The target is a tetratricopeptide repeat protein from Actinomycetes: PDLASSLNNLSGDLWGLGRREDALTAIEEAVTAYRQLAAARPDAFLPGLATSLNNLSIQLGELGRREDALTAIEEAVTVRRELAAARPDAFLPDLATSLNNLSGDLWGLGRREDALTAIEEAVTAYRQLAA

The starting design is a 93-residue minibinder: PRPFRFDFKFFPRDDDRSDDGRRRGRIRFLYMQMLRNLFEIAEDSFENPDDRERLLRLLELTLEDFAERFGDDNPEIRELIEYEQKRIEEFMQ

Computed backbone of the complex, before any changes:
């Protein structure tokens, strides 16, 4: 558990230093570790898995790997929908954030109607939180 | 072009230090991130007028909801809302 969180944080630091390939390796390792942890203890580690997938998607998008970014953010959204269904107060903000990122990936791939749908879902989630 | 997502320079600090106030401030910040995403997409979307109109309408409604919920939190948020409302009007003209 500490390793997966540390790898996620290291990836962010490496990205900020311009070491993009090293950052990508670290976040991919974090995702792999969180998958194993979440398989054993989903309640404890699905949130970390979703965060690492969301961060992986951001990095892939910045590297121009938009299809791979879309794959990662779609999985993050799937996990965060499950989390938000069980604990909306805790996880709707996270879900809305990933839906925003999903919309950006869809927009970059030219899937503009799908992107607008994702944005509308994100707005709905935010309105539920602020109500 | 990919939307820029996060610039916390425009995120006013929340003076309420309770757990509810910290949660409110976080939600406000995430809402502001979504608005920035919408504006960045709006600056880029000129090829399909129907999609542009849908986006601008969504942006306008989202900003109005943000203003209703968070506009009185501090003067900096109110100024941001007024600035962004003018930008939307310029896009619609």
């Amino acid at each position: 558990p500490d390793l997966a969180s540390s790898l996620n944080n290291l990836s962010g630091d490496l990205w900020g230093l311009g070491r993009r390939e090293d950052a990508l390796t670290a976040i991919e390792e974090a995702v792999t570790a969180y998958r194993q942890l979440a398989a054993a203890r989903p309640d404890a580690f699905l949130p970390g898995l979703a965060t690492s997938l969301n961060n992986l998607s951001i990095q892939l998008g910045e590297l121009g790997r938009r299809e791979d970014a879309l794959t990662a953010i779609e999985e993050a959204v799937t996990v965060r929908r499950e989390l938000a269904a069980a604990r909306p107060d805790a996880f709707l903000p996270d879900l809305a954030t990933s839906l925003n990122n999903l919309s950006g990936d869809l927009w970059g791939l030219g899937r503009r109607e799908d992107a607008l749908t994702a944005i509308e879902e994100a707005v709905t989630a935010y309105r539920q939180l602020a109500a | 072009p990919r939307p820029f997502r996060f610039d916390f320079k425009f995120f006013p600090r929340d003076d309420d230090r309770s757990d509810d106030g910290r949660r409110r401030g976080r939600i406000r910040f995430l809402y502001m991130q979504m608005l920035r995403n919408l504006f960045e997409i709006a600056e880029d979307s000129f090829e399909n007028p129907d999609d542009r109109e849908r986006l601008l309408r969504l942006l306008e409604l989202t900003l109005e909801d943000f203003a209703e919920r968070f506009g009185d939190d501090n003067p900096e948020i109110r100024e941001l809302i007024e600035y962004e409302q003018k930008r939307i009007e310029e896009f619609m003209q």

The site is largely helical. Binder helix 1 lies across target Trp107, Ile119, Val123 and Tyr126, while helix 2 meets target Leu116, Glu120 and Arg127. All structures and mutation effects here are computed, not measured. Each round mutates the working design, the best binder so far.

## Round 1: R2L/L38A/L55I

Binder loop residue Arg2 grazes target Glu62 and Arg66. Leu38 in helix 1 rests on target Ile119, and Leu55 in helix 2 on target Leu116. Is this variant predicted to be the better binder?

Prediction: No, worse. No reliable pose emerges. Trimming and reshaping the two leucines may loosen hydrophobic packing, but the three mutations cannot be separated.

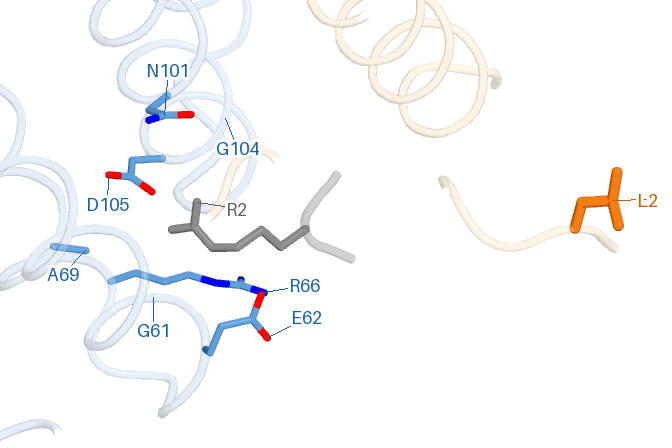
R2L is overlaid on the earlier pose near target Glu62 and Arg66, with the old side chain gray, the new one orange and target residues blue. Throughout, dashed lines are the polar contacts of just the one model drawn; the text counts only contacts that most of the models share.

## Round 2: L30M

In helix 1, binder Leu30 touches target Pro93 and Tyr126, with a backbone hydrogen bond to the latter. Does L30M help, hurt or make no difference?

Prediction: No real difference. The pose shifts and the hydrogen bond goes, but methionine keeps both partners, suggesting one greasy side chain can stand in for another.

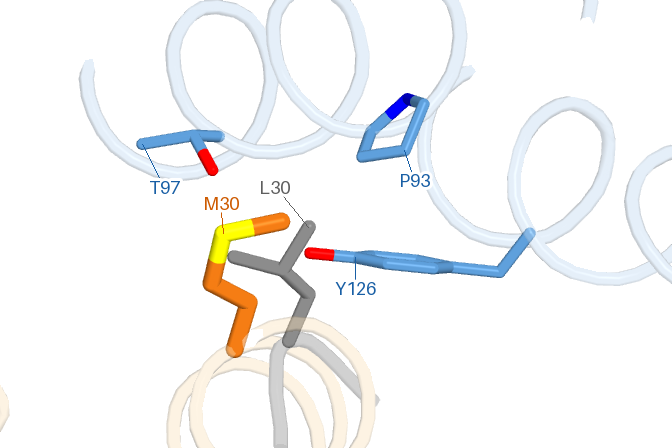
L30M with target Pro93, Thr97 and Tyr126.

## Round 3: M34S/N37Q/R54Y

In helix 1, binder Met34 nestles among target Asn100, Ala122, Val123 and Tyr126, and Asn37 hydrogen-bonds to target Ser103. Arg54 in helix 2 touches target Leu116 and pairs with Glu120. Does the variant retain, exceed or fall short of the working design's binding?

Prediction: It falls short. Its placement is uncertain. Serine probably underfills the methionine's space, and tyrosine cannot form a salt bridge; either could matter.

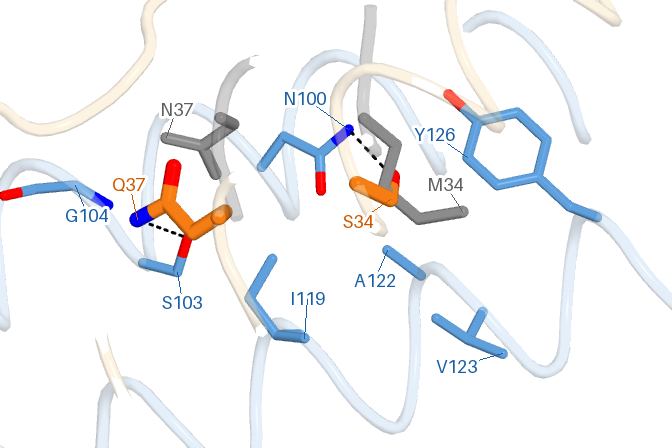
M34S and N37Q with target Asn100, Ser103, Val123 and Tyr126.

## Round 4: I41M

Binder Ile41, in helix 1, leans on target Trp107. Does I41M send binding up, down or leave it flat?

Prediction: Up. Methionine keeps Trp107, the pose shifts, and binder Met34 gains target Ile119. A flexible, unbranched side chain may fit the indole ring better. I41M joins the working design.

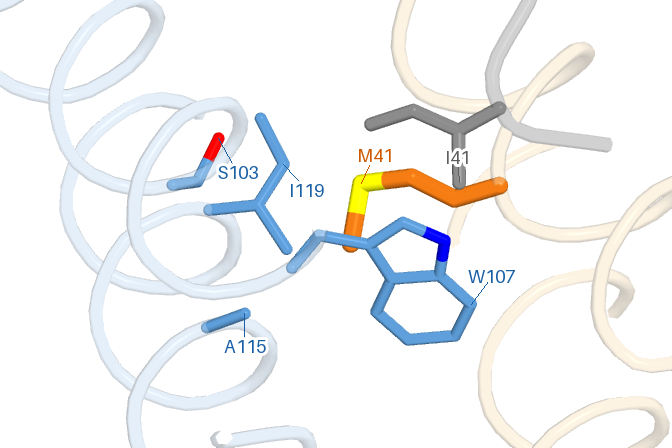
I41M with target Trp107, Ala115 and Ile119.

## Round 5: M34Y/S45I/R54H

Binder Met34 sits among target Ile119, Ala122, Val123 and Tyr126, and Ser45 in helix 1 touches target Trp107. Arg54 now pairs with both target Glu113 and Glu120. Is this variant expected to bind better?

Prediction: No, far worse. No dependable pose is found. Tyrosine may crowd the pocket, while histidine, shorter and mostly uncharged, is a poor substitute for arginine between two acids.

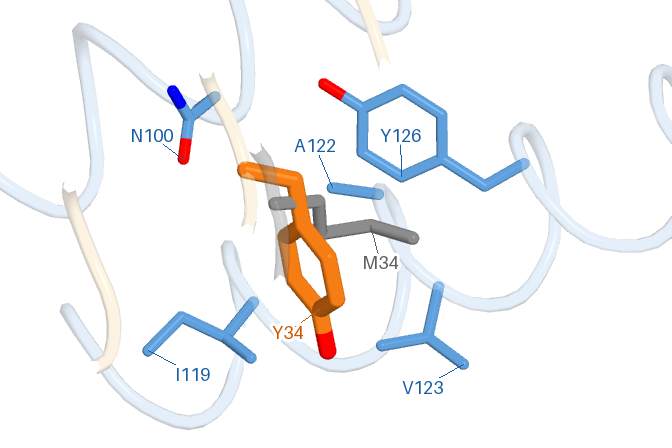
M34Y with target Ile119, Ala122, Val123 and Tyr126.

## Round 6: F10W/R54Q/L55A

Binder loop residue Phe10 has no stable partner. Arg54 bridges the two target glutamates, and Leu55 contacts target Trp107 and Leu116. Rate the trio: helps, hurts or neutral?

Prediction: Hurts. Trp10 only brushes target Ile58, Gln54 replaces the salt bridges with a hydrogen bond to target Glu120, and Ala55 scarcely reaches target Leu116. Lost charge pairing and thinner packing are plausible causes.

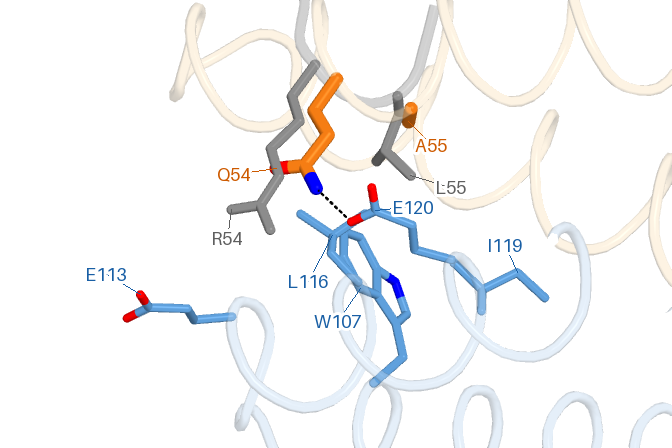
R54Q and L55A with target Trp107, Glu113, Leu116 and Glu120.

## Round 7: D44E

In helix 1, binder Asp44 lies against target Trp107 and hydrogen-bonds to it. Does D44E retain, exceed or fall short of current binding?

Prediction: Retains it. Glutamate makes both interactions from a shifted pose, so either acid seems to serve.

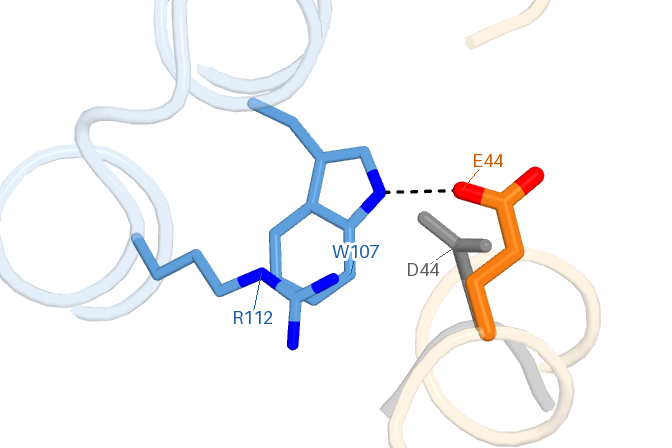
D44E with target Trp107 and Arg112.

## Round 8: R13Y/R23H/L30V

Binder Arg13, in the loop, has no lasting contact. Arg23 in helix 1 hydrogen-bonds to the backbone of target Asp89, and Leu30 touches target Pro93 and Tyr126. Is binding up, down or flat?

Prediction: Flat. Tyr13 finds no partner, His23 merely grazes Asp89, and Val30 keeps only its packing on Tyr126. The lost contacts appear dispensable.

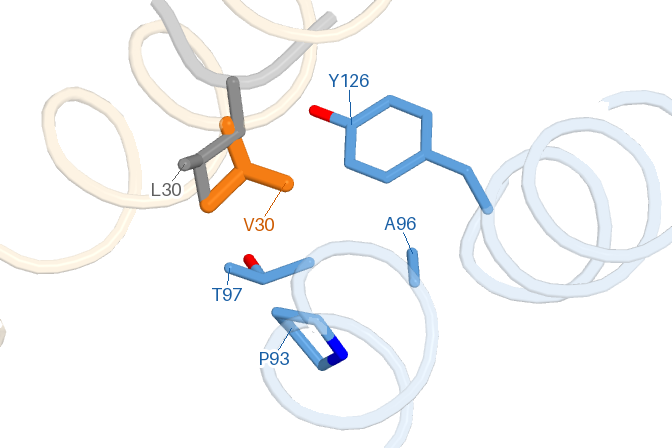
L30V with target Pro93, Thr97 and Tyr126.

## Round 9: F10T/N37T/L58K

Binder Phe10 is unengaged, Asn37 hydrogen-bonds to target Asn100 and Ser103, and Leu58 in helix 2 rests on target Glu120 and Val123. Is this the better binder?

Prediction: No, worse. Thr10 stays unengaged, and Thr37 keeps Asn100 and touches target Ile119 but loses Ser103. Lys58 leaves Val123 and pairs with Glu120, while binder Arg54 loses that salt bridge. The new charge may simply compete with the old.

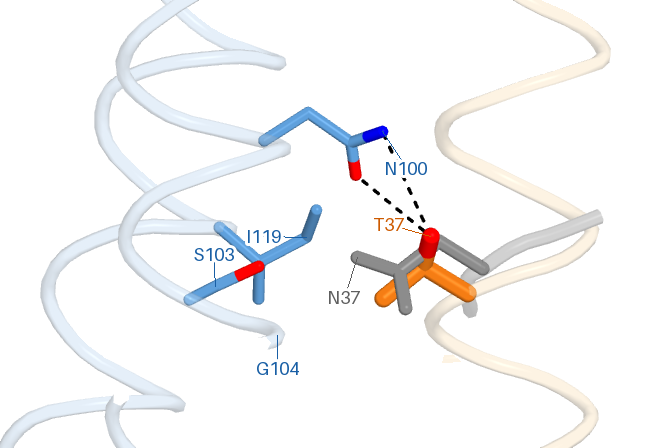
N37T with target Asn100, Ser103 and Ile119.

## Round 10: L38R/L55V/R69T

Binder Leu38 covers target Ile119, and Leu55 meets target Trp107 and Leu116. Arg69 in helix 2 hydrogen-bonds to the backbone of target Arg127. Do these mutations help, hurt or change little?

Prediction: They hurt badly. The binder cannot be placed with confidence. Forcing a charge against Ile119 is one suspect, though the two shortened side chains may contribute.

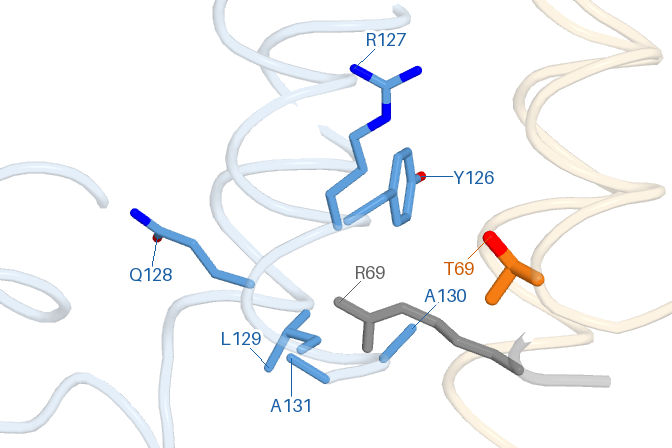
R69T with target Tyr126, Arg127 and Ala130.

## Round 11: P12H

Binder loop residue Pro12 has no consistent target contact. Does P12H retain, exceed or fall short of the working design's binding?

Prediction: Retains it. Histidine skims target Asn55, while binder Phe11 and Arg13 reach target Asn55 and Asn9, respectively. These contacts are apparently too light to matter.

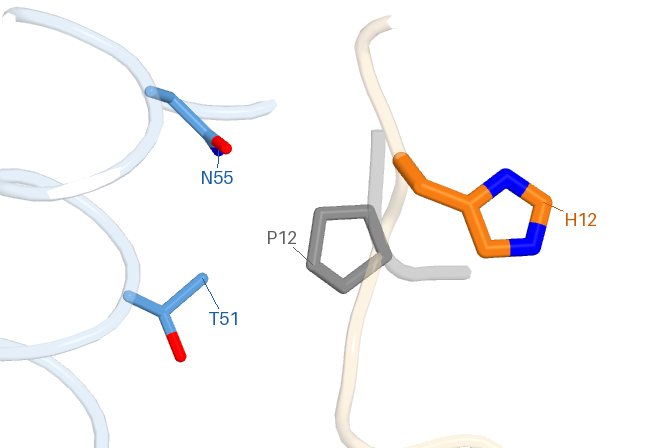
P12H with target Thr51 and Asn55.

## Round 12: P12T/L58M/L61Q

Binder Pro12 is free, Leu58 touches target Glu120 and Val123, and Leu61 in helix 2 lies along target Arg127. Is binding up, down or flat?

Prediction: Flat. Thr12 stays free, Met58 settles on target Ile119 and Glu120, and Gln61 still meets Arg127. Position 58 remains hydrophobic, which may explain the tolerance.

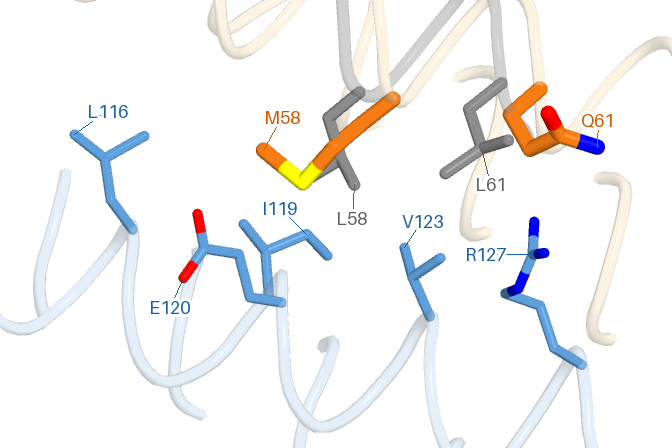
L58M and L61Q with target Ile119, Glu120, Val123 and Arg127.

## Round 13: F10L/F11Y/L61I

Neither binder Phe10 nor Phe11 holds a steady contact, and Leu61 lies along target Arg127. Is the variant predicted to bind better?

Prediction: No, comparably. Both loop residues remain unattached, and Ile61 nearly loses Arg127, a contact that seems to contribute little.

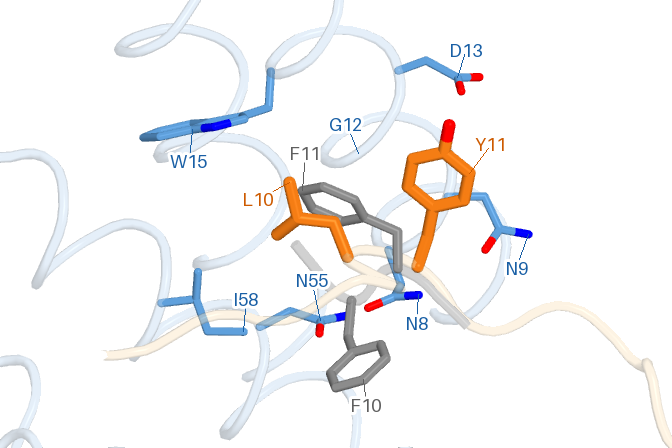
F11Y and F10L with target Gly12, Trp15, Asn55 and Ile58.

## Round 14: K9P

Binder Lys9, in the loop, has no regular partner. Rate K9P: helps, hurts or neutral?

Prediction: Neutral. Proline finds none either, so restricting the backbone here seems to offer nothing.

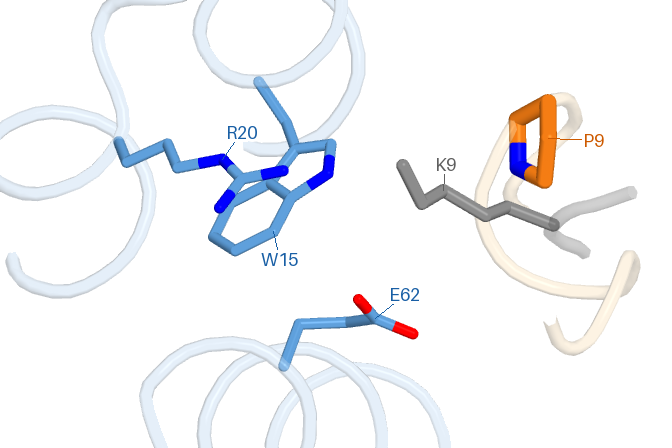
K9P with target Trp15, Arg20 and Glu62.

## Round 15: R24F

Binder Arg24, in helix 1, makes no persistent target contact. Does R24F retain, exceed or fall short of current binding?

Prediction: Retains it. Phenylalanine is equally unengaged, and an aromatic ring presumably needs a surface to lie on before it can help.

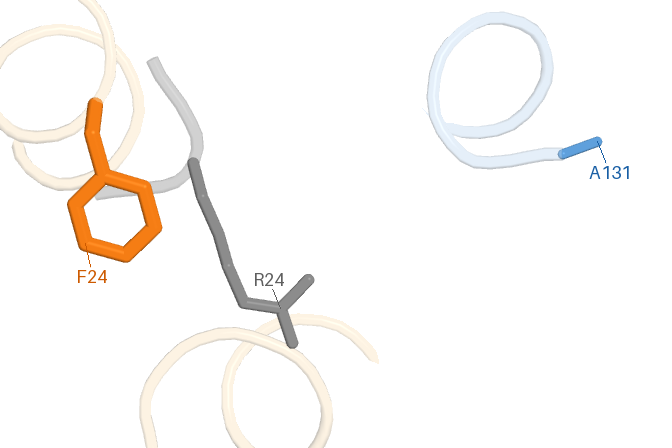
R24F with target Ala131.

## Round 16: L38Y

Binder Leu38 sits against target Ile119. Does L38Y send binding up, down or leave it flat?

Prediction: Down. Tyrosine touches both Ile119 and target Val123, but binder Met34 loses Ile119. Despite its wider reach, the ring may be too bulky for this spot.

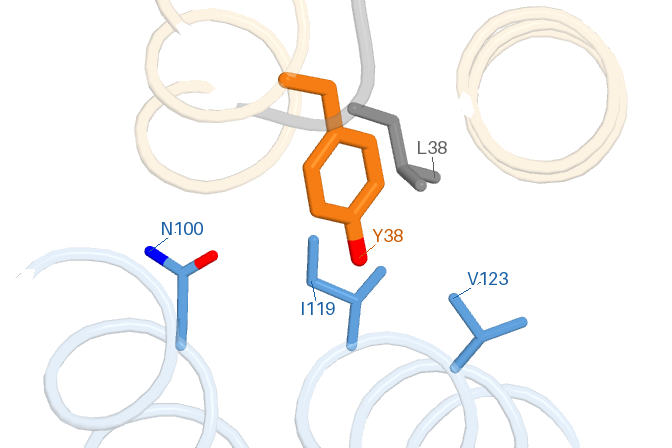
L38Y with target Asn100, Ile119 and Val123.

## Round 17: K9R/F11Y/L30Q

Binder Lys9 and Phe11 lack stable partners, while Leu30 contacts target Pro93 and Tyr126. Is this variant the better binder?

Prediction: Yes, better. Arg9 rests on target Trp15. Tyr11 lies against target Gly12, Asn55 and Gln59, hydrogen-bonding to the last, and Gln30 hydrogen-bonds to target Thr97. The loop appears to gain a foothold. F11Y made no such contacts in round 13, so its role probably depends on the accompanying mutations. All three carry forward.

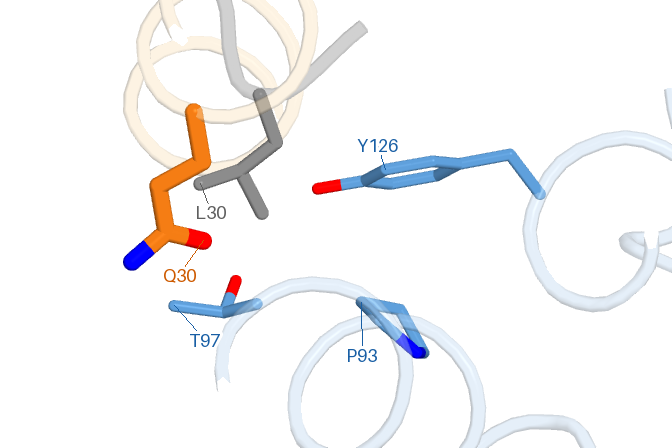
L30Q with target Pro93, Thr97 and Tyr126.

## Round 18: P12E/D14I/L38I

In the binder loop, Pro12 now brushes target Asn8, Thr51 and Asn55, and Asp14 hydrogen-bonds to target Ser5. Leu38 still covers target Ile119. Rate the trio: helps, hurts or neutral?

Prediction: Helps. Glu12 forms a salt bridge with target Arg80, a hydrogen bond to Asn54, and backbone hydrogen bonds to Asn8 and Asn55. Ile14 tucks against target Ser5, Asn8, Tyr34 and Thr51, with a backbone hydrogen bond to Asn9. Ile38 keeps Ile119, and binder Arg9 gains a salt bridge with target Asp105. Firmer loop anchoring is the likely reason, though no mutation is isolated. All three are kept.

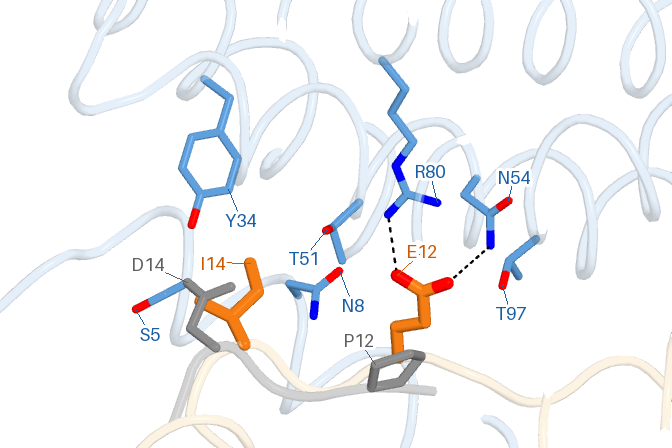
D14I and P12E with target Asn8, Tyr34, Thr51, Asn54 and Arg80.

## What this target wants

The best design combines K9R/F11Y/P12E/D14I/L30Q/L38I/I41M and is predicted to bind far better than the start: PRPFRFDFRFYERIDDRSDDGRRRGRIRFQYMQMLRNIFEMAEDSFENPDDRERLLRLLELTLEDFAERFGDDNPEIRELIEYEQKRIEEFMQ

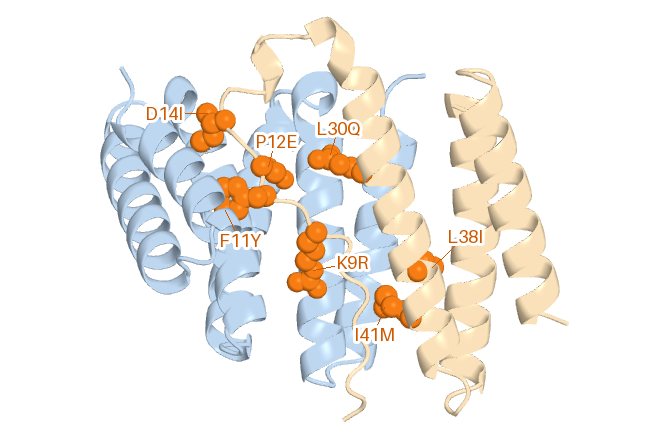
The whole final complex shows the target in pale blue and the binder in pale orange, with changed side chains as orange spheres.

The predictions favor aliphatic side chains over the target's Trp107, Leu116, Ile119 and Val123: methionine at binder positions 34 and 41, leucine or isoleucine at 38, leucine at 55, and leucine or methionine at 58. Around them, they favor Asn37 facing target Asn100 and Ser103, either acid at 44, and Arg54 between target Glu113 and Glu120.

They also favor a binder loop fitted to the target's asparagine-rich surface, with Arg9 near target Asp105, Tyr11 on target Asn55, Glu12 facing target Arg80, and Ile14 against target Tyr34. Binder position 30 tolerates several side chains, with glutamine reaching target Thr97.

The predictions argue against a bulky ring at binder position 38. Less certainly, since these mutations come in groups, they discourage charge at 38 or 58, a tiny or aromatic residue at 34, shrinking 38 or 55, and replacing Asn37 or Arg54.